User: What is the target, and where does the binder sit?

Model: It is a putative pre-16S rRNA nuclease. The site is a mostly helical surface near its C-terminus, plus a short loop and strand from earlier in the chain.

User: Here is the target: MRKIALDVGDKTIGVAVSDELLLTANGITTISRVGIRKDAGKIMDYIKEYNCDTVVIGLPKKLDGTDSIQTEKVYEFKTMLENKLRSSGMADIAVVFQDERLTTVMAERILIEADLSRKKRKDVIDKQAAVLILQGYLDKLAFERKQQN

And the starting binder, a 66-residue minibinder with two helices: SEAAKQYDIMRIKELLRGVEGFIRKYERGIRETGSKIMKLKFKIKRNAMQENWQELADLLAETEAQ

In silico complex, binder last:
Amino acid sequence: MRKIALDVGDKTIGVAVSDELLLTANGITTISRVGIRKDAGKIMDYIKEYNCDTVVIGLPKKLDGTDSIQTEKVYEFKTMLENKLRSSGMADIAVVFQDERLTTVMAERILIEADLSRKKRKDVIDKQAAVLILQGYLDKLAFERKQQN
Amino acid sequence: SEAAKQYDIMRIKELLRGVEGFIRKYERGIRETGSKIMKLKFKIKRNAMQENWQELADLLAETEAQ
């Protein structure tokens, strides 16, 4: 089964999915947010489509380990997604955080502007952010399996 | 807007540094592992990350030209 990763932002969610061998992360799409419940529903559709057993949510903590304002919004999304998974008979799907400090460095994204050419840029940026989150998680998982053997 | 463009350039460059970090890690793995299977896995990861690097590099060039 595959893993899916999310880069949860205010206006968009970047989405990446692993291969079946858990070797590479592949960027899939960027979702435009319309509301936390509907957004979680779209994520559930991707979980079903790609036969995923784990949702990896990037956690944008500062380098010193303290929470950011964005961190609180990410916790809120995780809770909504878990509730929706449980109510839909998908409670077996794990939702885990990946600490972005340990694998990649990501900039804060607090500016809001409407621009069609910028939307195209942000779609690529958010998709690639999700790829880095997932690749860091996959490499950590592979390392942990190696230590168990 | 110019401010938005400069902010996006900063974000693309940060993503490029992240991708380049993964590429360096996998290139080191290719050089240092004695296992043919592990070397192949590192090459697959490195090649996939190179495609991500190229997409970001192309986006940066497009954004700087605007």

How are its variants judged?

Model: Each is compared with the current lead, and all structures and binding outcomes are computed, not measured in a lab.

User: Is predicted binding enhanced by mutating the binder's isoleucine 12 to phenylalanine, glycine 18 to tryptophan and methionine 49 to valine?

Model: No, greatly diminished. Originally, position 12 touches target Ile125, 18 grazes Leu132 and 49 meets Gln135. The variant has no reliable placement, so the cause is unclear, though two added rings could crowd the first helix.

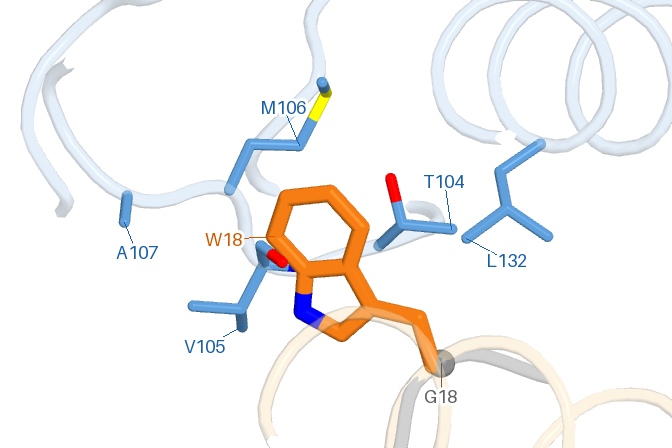
Glycine 18 to tryptophan, overlaid on the earlier pose near target Val105 and Leu132, with the old side chain gray, the new orange and target residues blue. Here and below, any dashes link polar atoms that lie close in one sampled model; the text counts only contacts that most of the models share.

User: Do leucine 15 to phenylalanine, methionine 38 to glutamate and alanine 48 to lysine reduce predicted binding?

Model: No, they increase it, making this the current lead. Phe15 keeps target Ile125, Gln128 and Ala129 and also reaches Leu132, plausibly filling a largely hydrophobic patch. On the second helix, Lys48 retains target Thr24 and adds a hydrogen bond to Asn26, while Glu38 brushes Lys146. Any of the three may contribute.

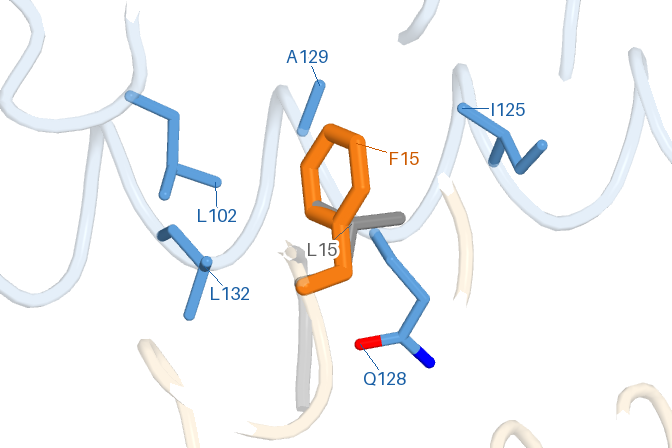
Leucine 15 to phenylalanine, with target Ile125, Gln128, Ala129 and Leu132.

User: Can valine 19 to leucine out-bind the current lead?

Model: No, it is predicted to fall short. Both side chains touch target Leu132, but the binder's Met49 loses its contact there, suggesting that the longer leucine disturbs nearby packing.

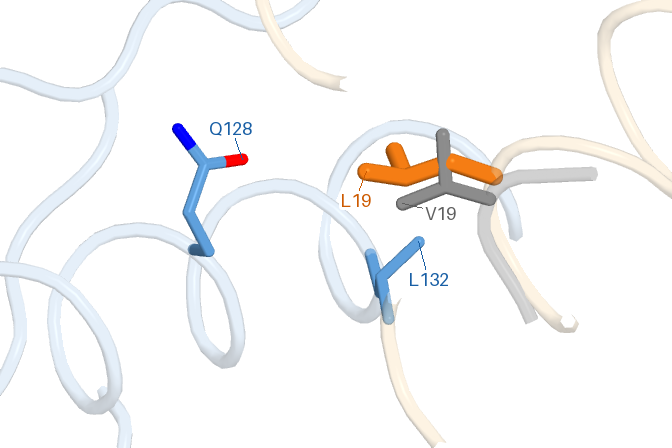
Valine 19 to leucine, with target Gln128 and Leu132.

User: Is asparagine 52 to glutamine with leucine 59 to valine an upgrade or a downgrade?

Model: A predicted downgrade. Val59 keeps target Arg121 and Val124, but Gln52 gives up asparagine's hydrogen bond to target Gln128. The binder's Glu55 also loses its bonds to target Lys127 and Gln128, so a disrupted polar network may be responsible.

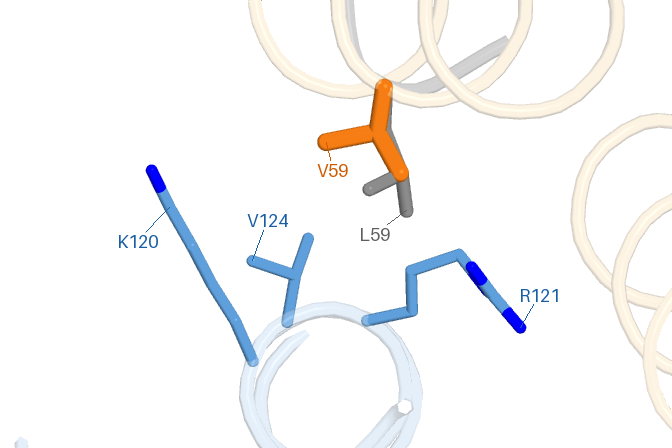
Leucine 59 to valine, with target Lys120, Arg121 and Val124.

User: Would methionine 49 to phenylalanine be preferred over the current lead?

Model: No; neither is predicted to bind better, so the lead stays. The ring touches target Leu132 and Gln135 as methionine does, and a few neighboring contacts lapse at no evident cost.

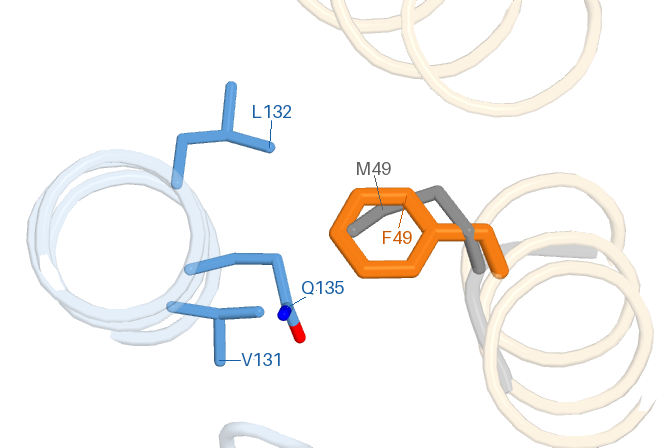
Methionine 49 to phenylalanine, with target Val131, Leu132 and Gln135.

User: Is binding enhanced by glutamate 14 to arginine with lysine 25 to tyrosine?

Model: No, the prediction is sharply diminished. Tyr25 forfeits lysine's salt bridge to target Asp139. Arg14 only skims target Leu111, where glutamate had no stable contact, and adds positive charge near an arginine-rich surface. Either could hurt.

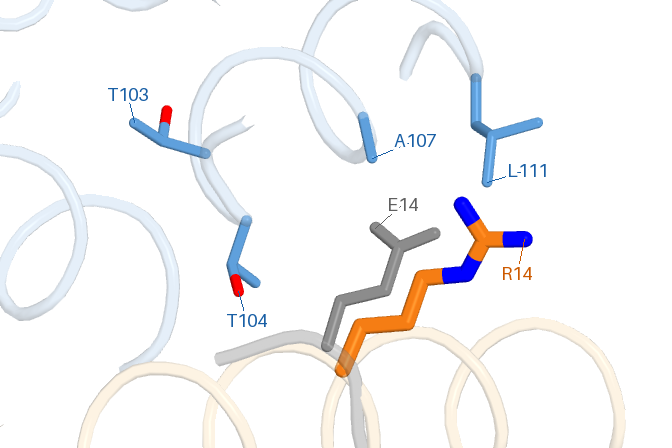
Glutamate 14 to arginine, with target Ala107 and Leu111.

User: Do glutamate 38 to glutamine and glutamate 55 to methionine reduce binding?

Model: Yes, in the prediction they do. Gln38 gains a hydrogen bond to target Lys146. Met55 still touches target Val124, but cannot replace glutamate's salt bridge to Lys127 or hydrogen bond to Gln128, probably the greater loss.

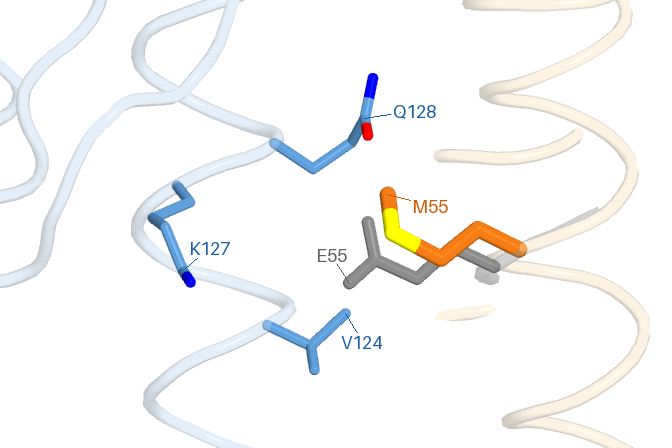
Glutamate 55 to methionine, with target Val124, Lys127 and Gln128.

User: Can lysine 48 to arginine with asparagine 52 to tryptophan out-bind the current lead?

Model: No, its computed binding falls short. Arg48 preserves the hydrogen bond to target Asn26. Trp52 spreads across target Asn26, Gln128 and Val131 but loses the hydrogen bond to Gln128, and the binder's Glu55 again loses its polar partners. Extra surface apparently does not compensate.

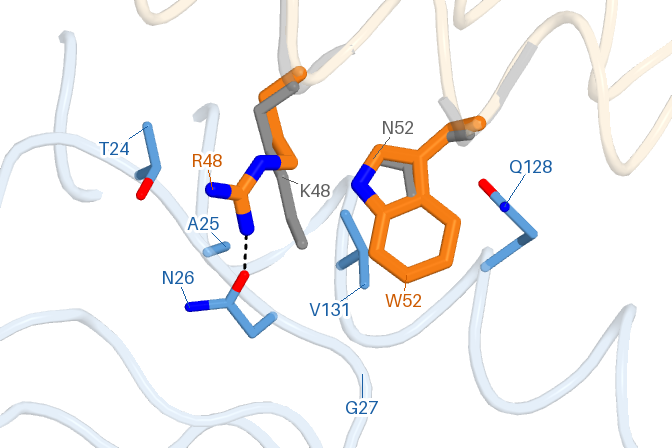
Asparagine 52 to tryptophan and lysine 48 to arginine, with target Thr24, Asn26, Gln128 and Val131.

User: Is lysine 45 to glutamate an upgrade or a downgrade?

Model: A large predicted downgrade, with no dependable bound structure. Lysine lies against target Leu23 and forms a salt bridge with Asp139. Reversing the charge likely turns that attraction into repulsion.

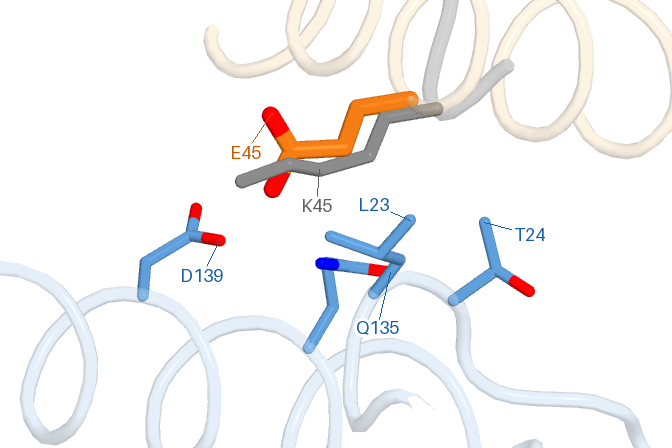
Lysine 45 to glutamate, with target Leu23 and Asp139.

User: Would glycine 18 to alanine with threonine 63 to valine be preferred?

Model: Yes, it is predicted to bind better and becomes the current lead. Ala18 adds light contact with target Leu102 and Leu132, while Val63 meets target Arg121 as threonine did. These contacts explain little; alanine may also steady the helix.

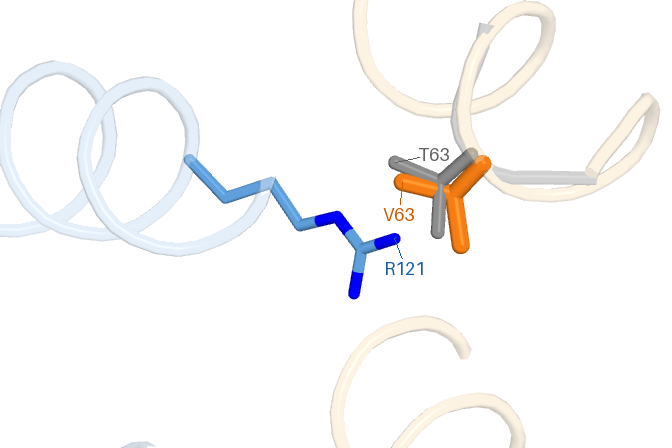
Threonine 63 to valine, with target Arg121.

User: Is binding enhanced by phenylalanine 22 to tyrosine?

Model: No, modelled binding is diminished. The ring keeps target Leu132 and Gln135, but trades packing against Gly136 for a hydrogen bond to its backbone. The hydroxyl may not repay the cost of shedding water.

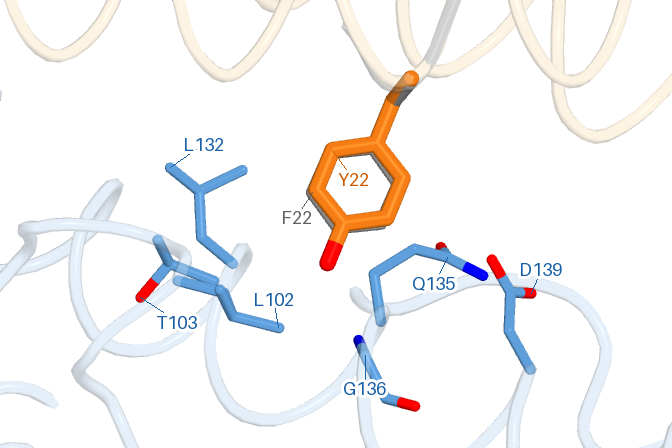
Phenylalanine 22 to tyrosine, with target Leu132, Gln135 and Gly136.

User: Do phenylalanine 15 to leucine and arginine 31 to lysine reduce binding?

Model: Yes, the predicted reduction is large. Leu15 holds target Ile125 and Ala129 but loses Gln128 and Leu132. Neither residue at binder position 31 makes lasting target contact, so the missing ring is the likelier cause.

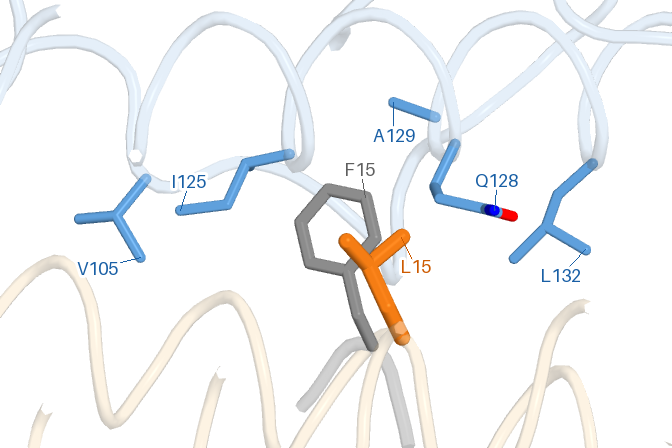
Phenylalanine 15 to leucine, with target Ile125, Gln128, Ala129 and Leu132.

User: Can lysine 25 to tyrosine, tyrosine 26 to phenylalanine and glutamate 55 to asparagine together out-bind the current lead?

Model: No, they are predicted to fall far short, leaving the placement uncertain. They remove the charges that pair with target Asp139 and Lys127, and the hydroxyl suited to bonding with Gln135 and Asp139. Their separate costs are unknown.

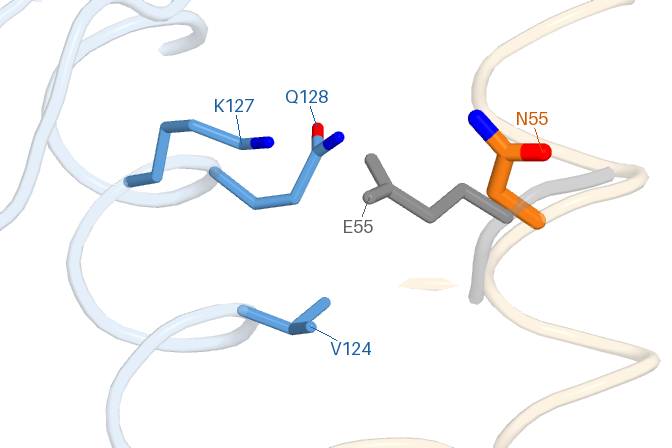
Glutamate 55 to asparagine, overlaid on the earlier pose near target Val124, Lys127 and Gln128.

User: Is arginine 11 to leucine an upgrade or a downgrade?

Model: A predicted upgrade, and now the current lead. On the first helix, arginine touches target Val105, whereas leucine rests against Arg109. A neutral side chain can plausibly lie along that arginine without charge repulsion.

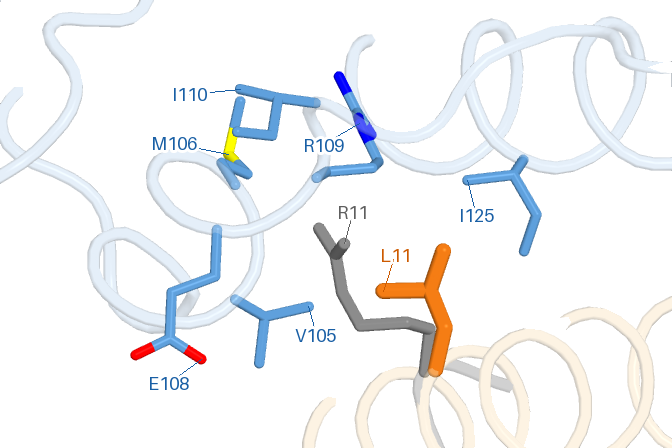
Arginine 11 to leucine, with target Val105, Arg109 and Ile125.

User: Would asparagine 52 to histidine be preferred?

Model: No; the predictions are about level, and asparagine stays. Histidine exchanges contact with target Gln128 for Val131 and a hydrogen bond to the Ala25 backbone. The binder's Glu55 keeps its bonds, perhaps explaining why this substitution is tolerated.

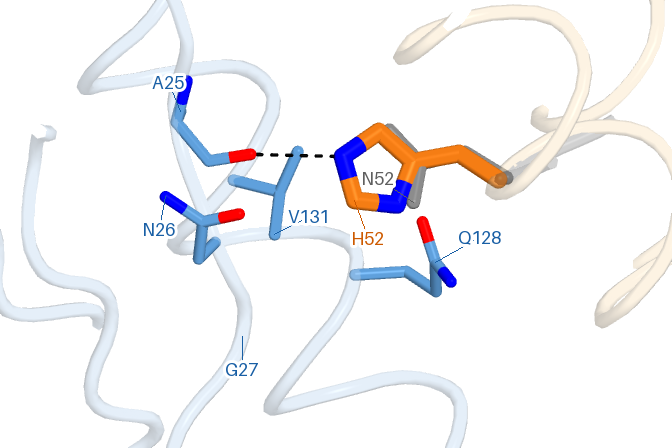
Asparagine 52 to histidine, with target Ala25, Gln128 and Val131.

User: Is binding enhanced by phenylalanine 15 to tyrosine, glutamate 38 to glutamine and lysine 45 to histidine?

Model: No, it is predicted to be greatly diminished, with no trustworthy docked structure. The lead's Glu38 and Lys45 form salt bridges with target Lys146 and Asp139. The variant risks both and puts a hydroxyl into a mostly nonpolar patch, so the cause cannot be isolated.

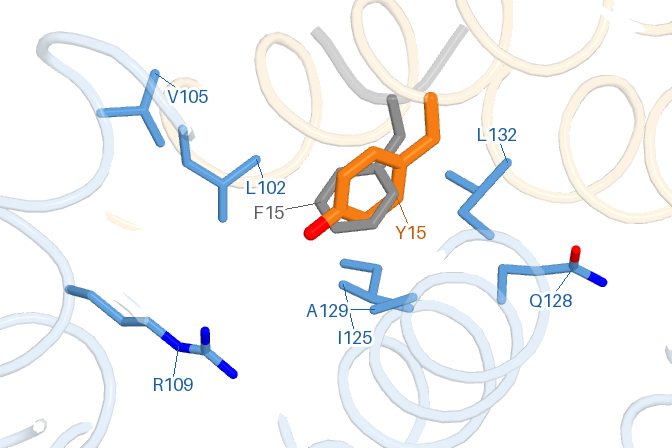
Phenylalanine 15 to tyrosine, with target Val105, Ile125, Ala129 and Leu132.

User: Do phenylalanine 22 to asparagine and glutamate 55 to asparagine reduce binding?

Model: Yes, predicted binding drops steeply, and no convincing arrangement emerges. Small, neutral asparagines probably replace neither the ring over target Leu132, Gln135 and Gly136 nor the charge facing Lys127.

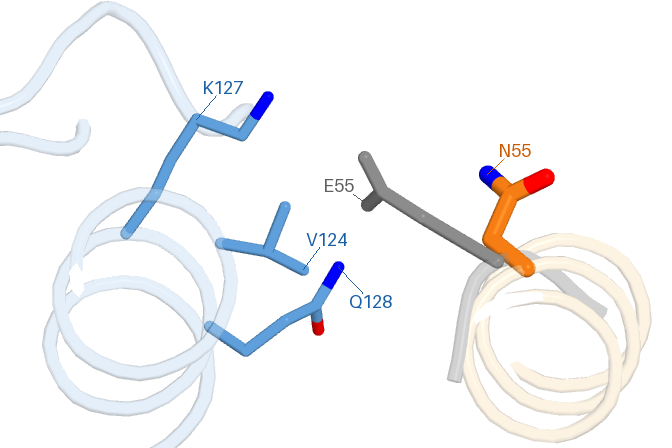
Glutamate 55 to asparagine, overlaid on the earlier pose beside target Val124, Lys127 and Gln128.

User: Which design is best overall?

Model: The lead carrying Leu11, Phe15, Ala18, Glu38, Lys48 and Val63. It has a confidently modelled interface and is predicted to bind far better than the start.

Its sequence is: SEAAKQYDIMLIKEFLRAVEGFIRKYERGIRETGSKIEKLKFKIKRNKMQENWQELADLLAEVEAQ

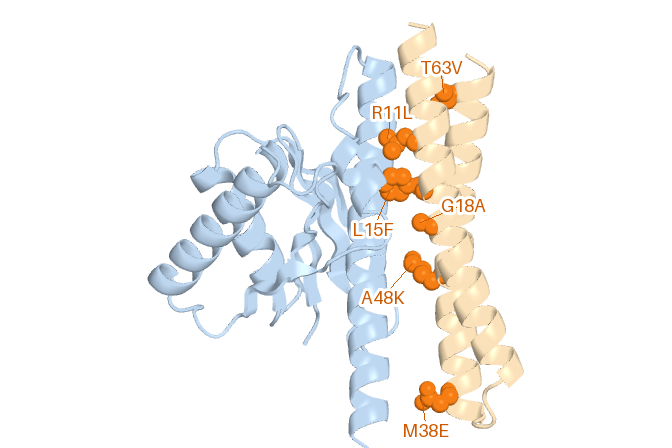
The final complex, with the target pale blue, the binder pale orange and side chains changed from the start as orange spheres.

User: What does this target want from a binder?

Model: The predictions favor a nonpolar center on the first helix: phenylalanines at 15 and 22, with compact Val19 and Ala18, around target Leu132, and leucine at 11 beside target Arg109.

Around that center, they favor complementary polar groups. The binder's Lys25, Tyr26 and Lys45 converge on target Asp139, and its Lys48 bonds to target Asn26. Binder Glu55 pairs with target Lys127 and Gln128, while binder Asp8, Glu38 and Glu62 meet other positive target residues. Position 49 accepts methionine or phenylalanine, and 52 asparagine or histidine.

The single mutations argue against glutamate at 45, tyrosine at 22 and leucine at 19. Less certainly, because those mutations come in groups, the predictions disfavor shrinking either phenylalanine, removing the charge at 25 or 55, and placing glutamine or tryptophan at 52.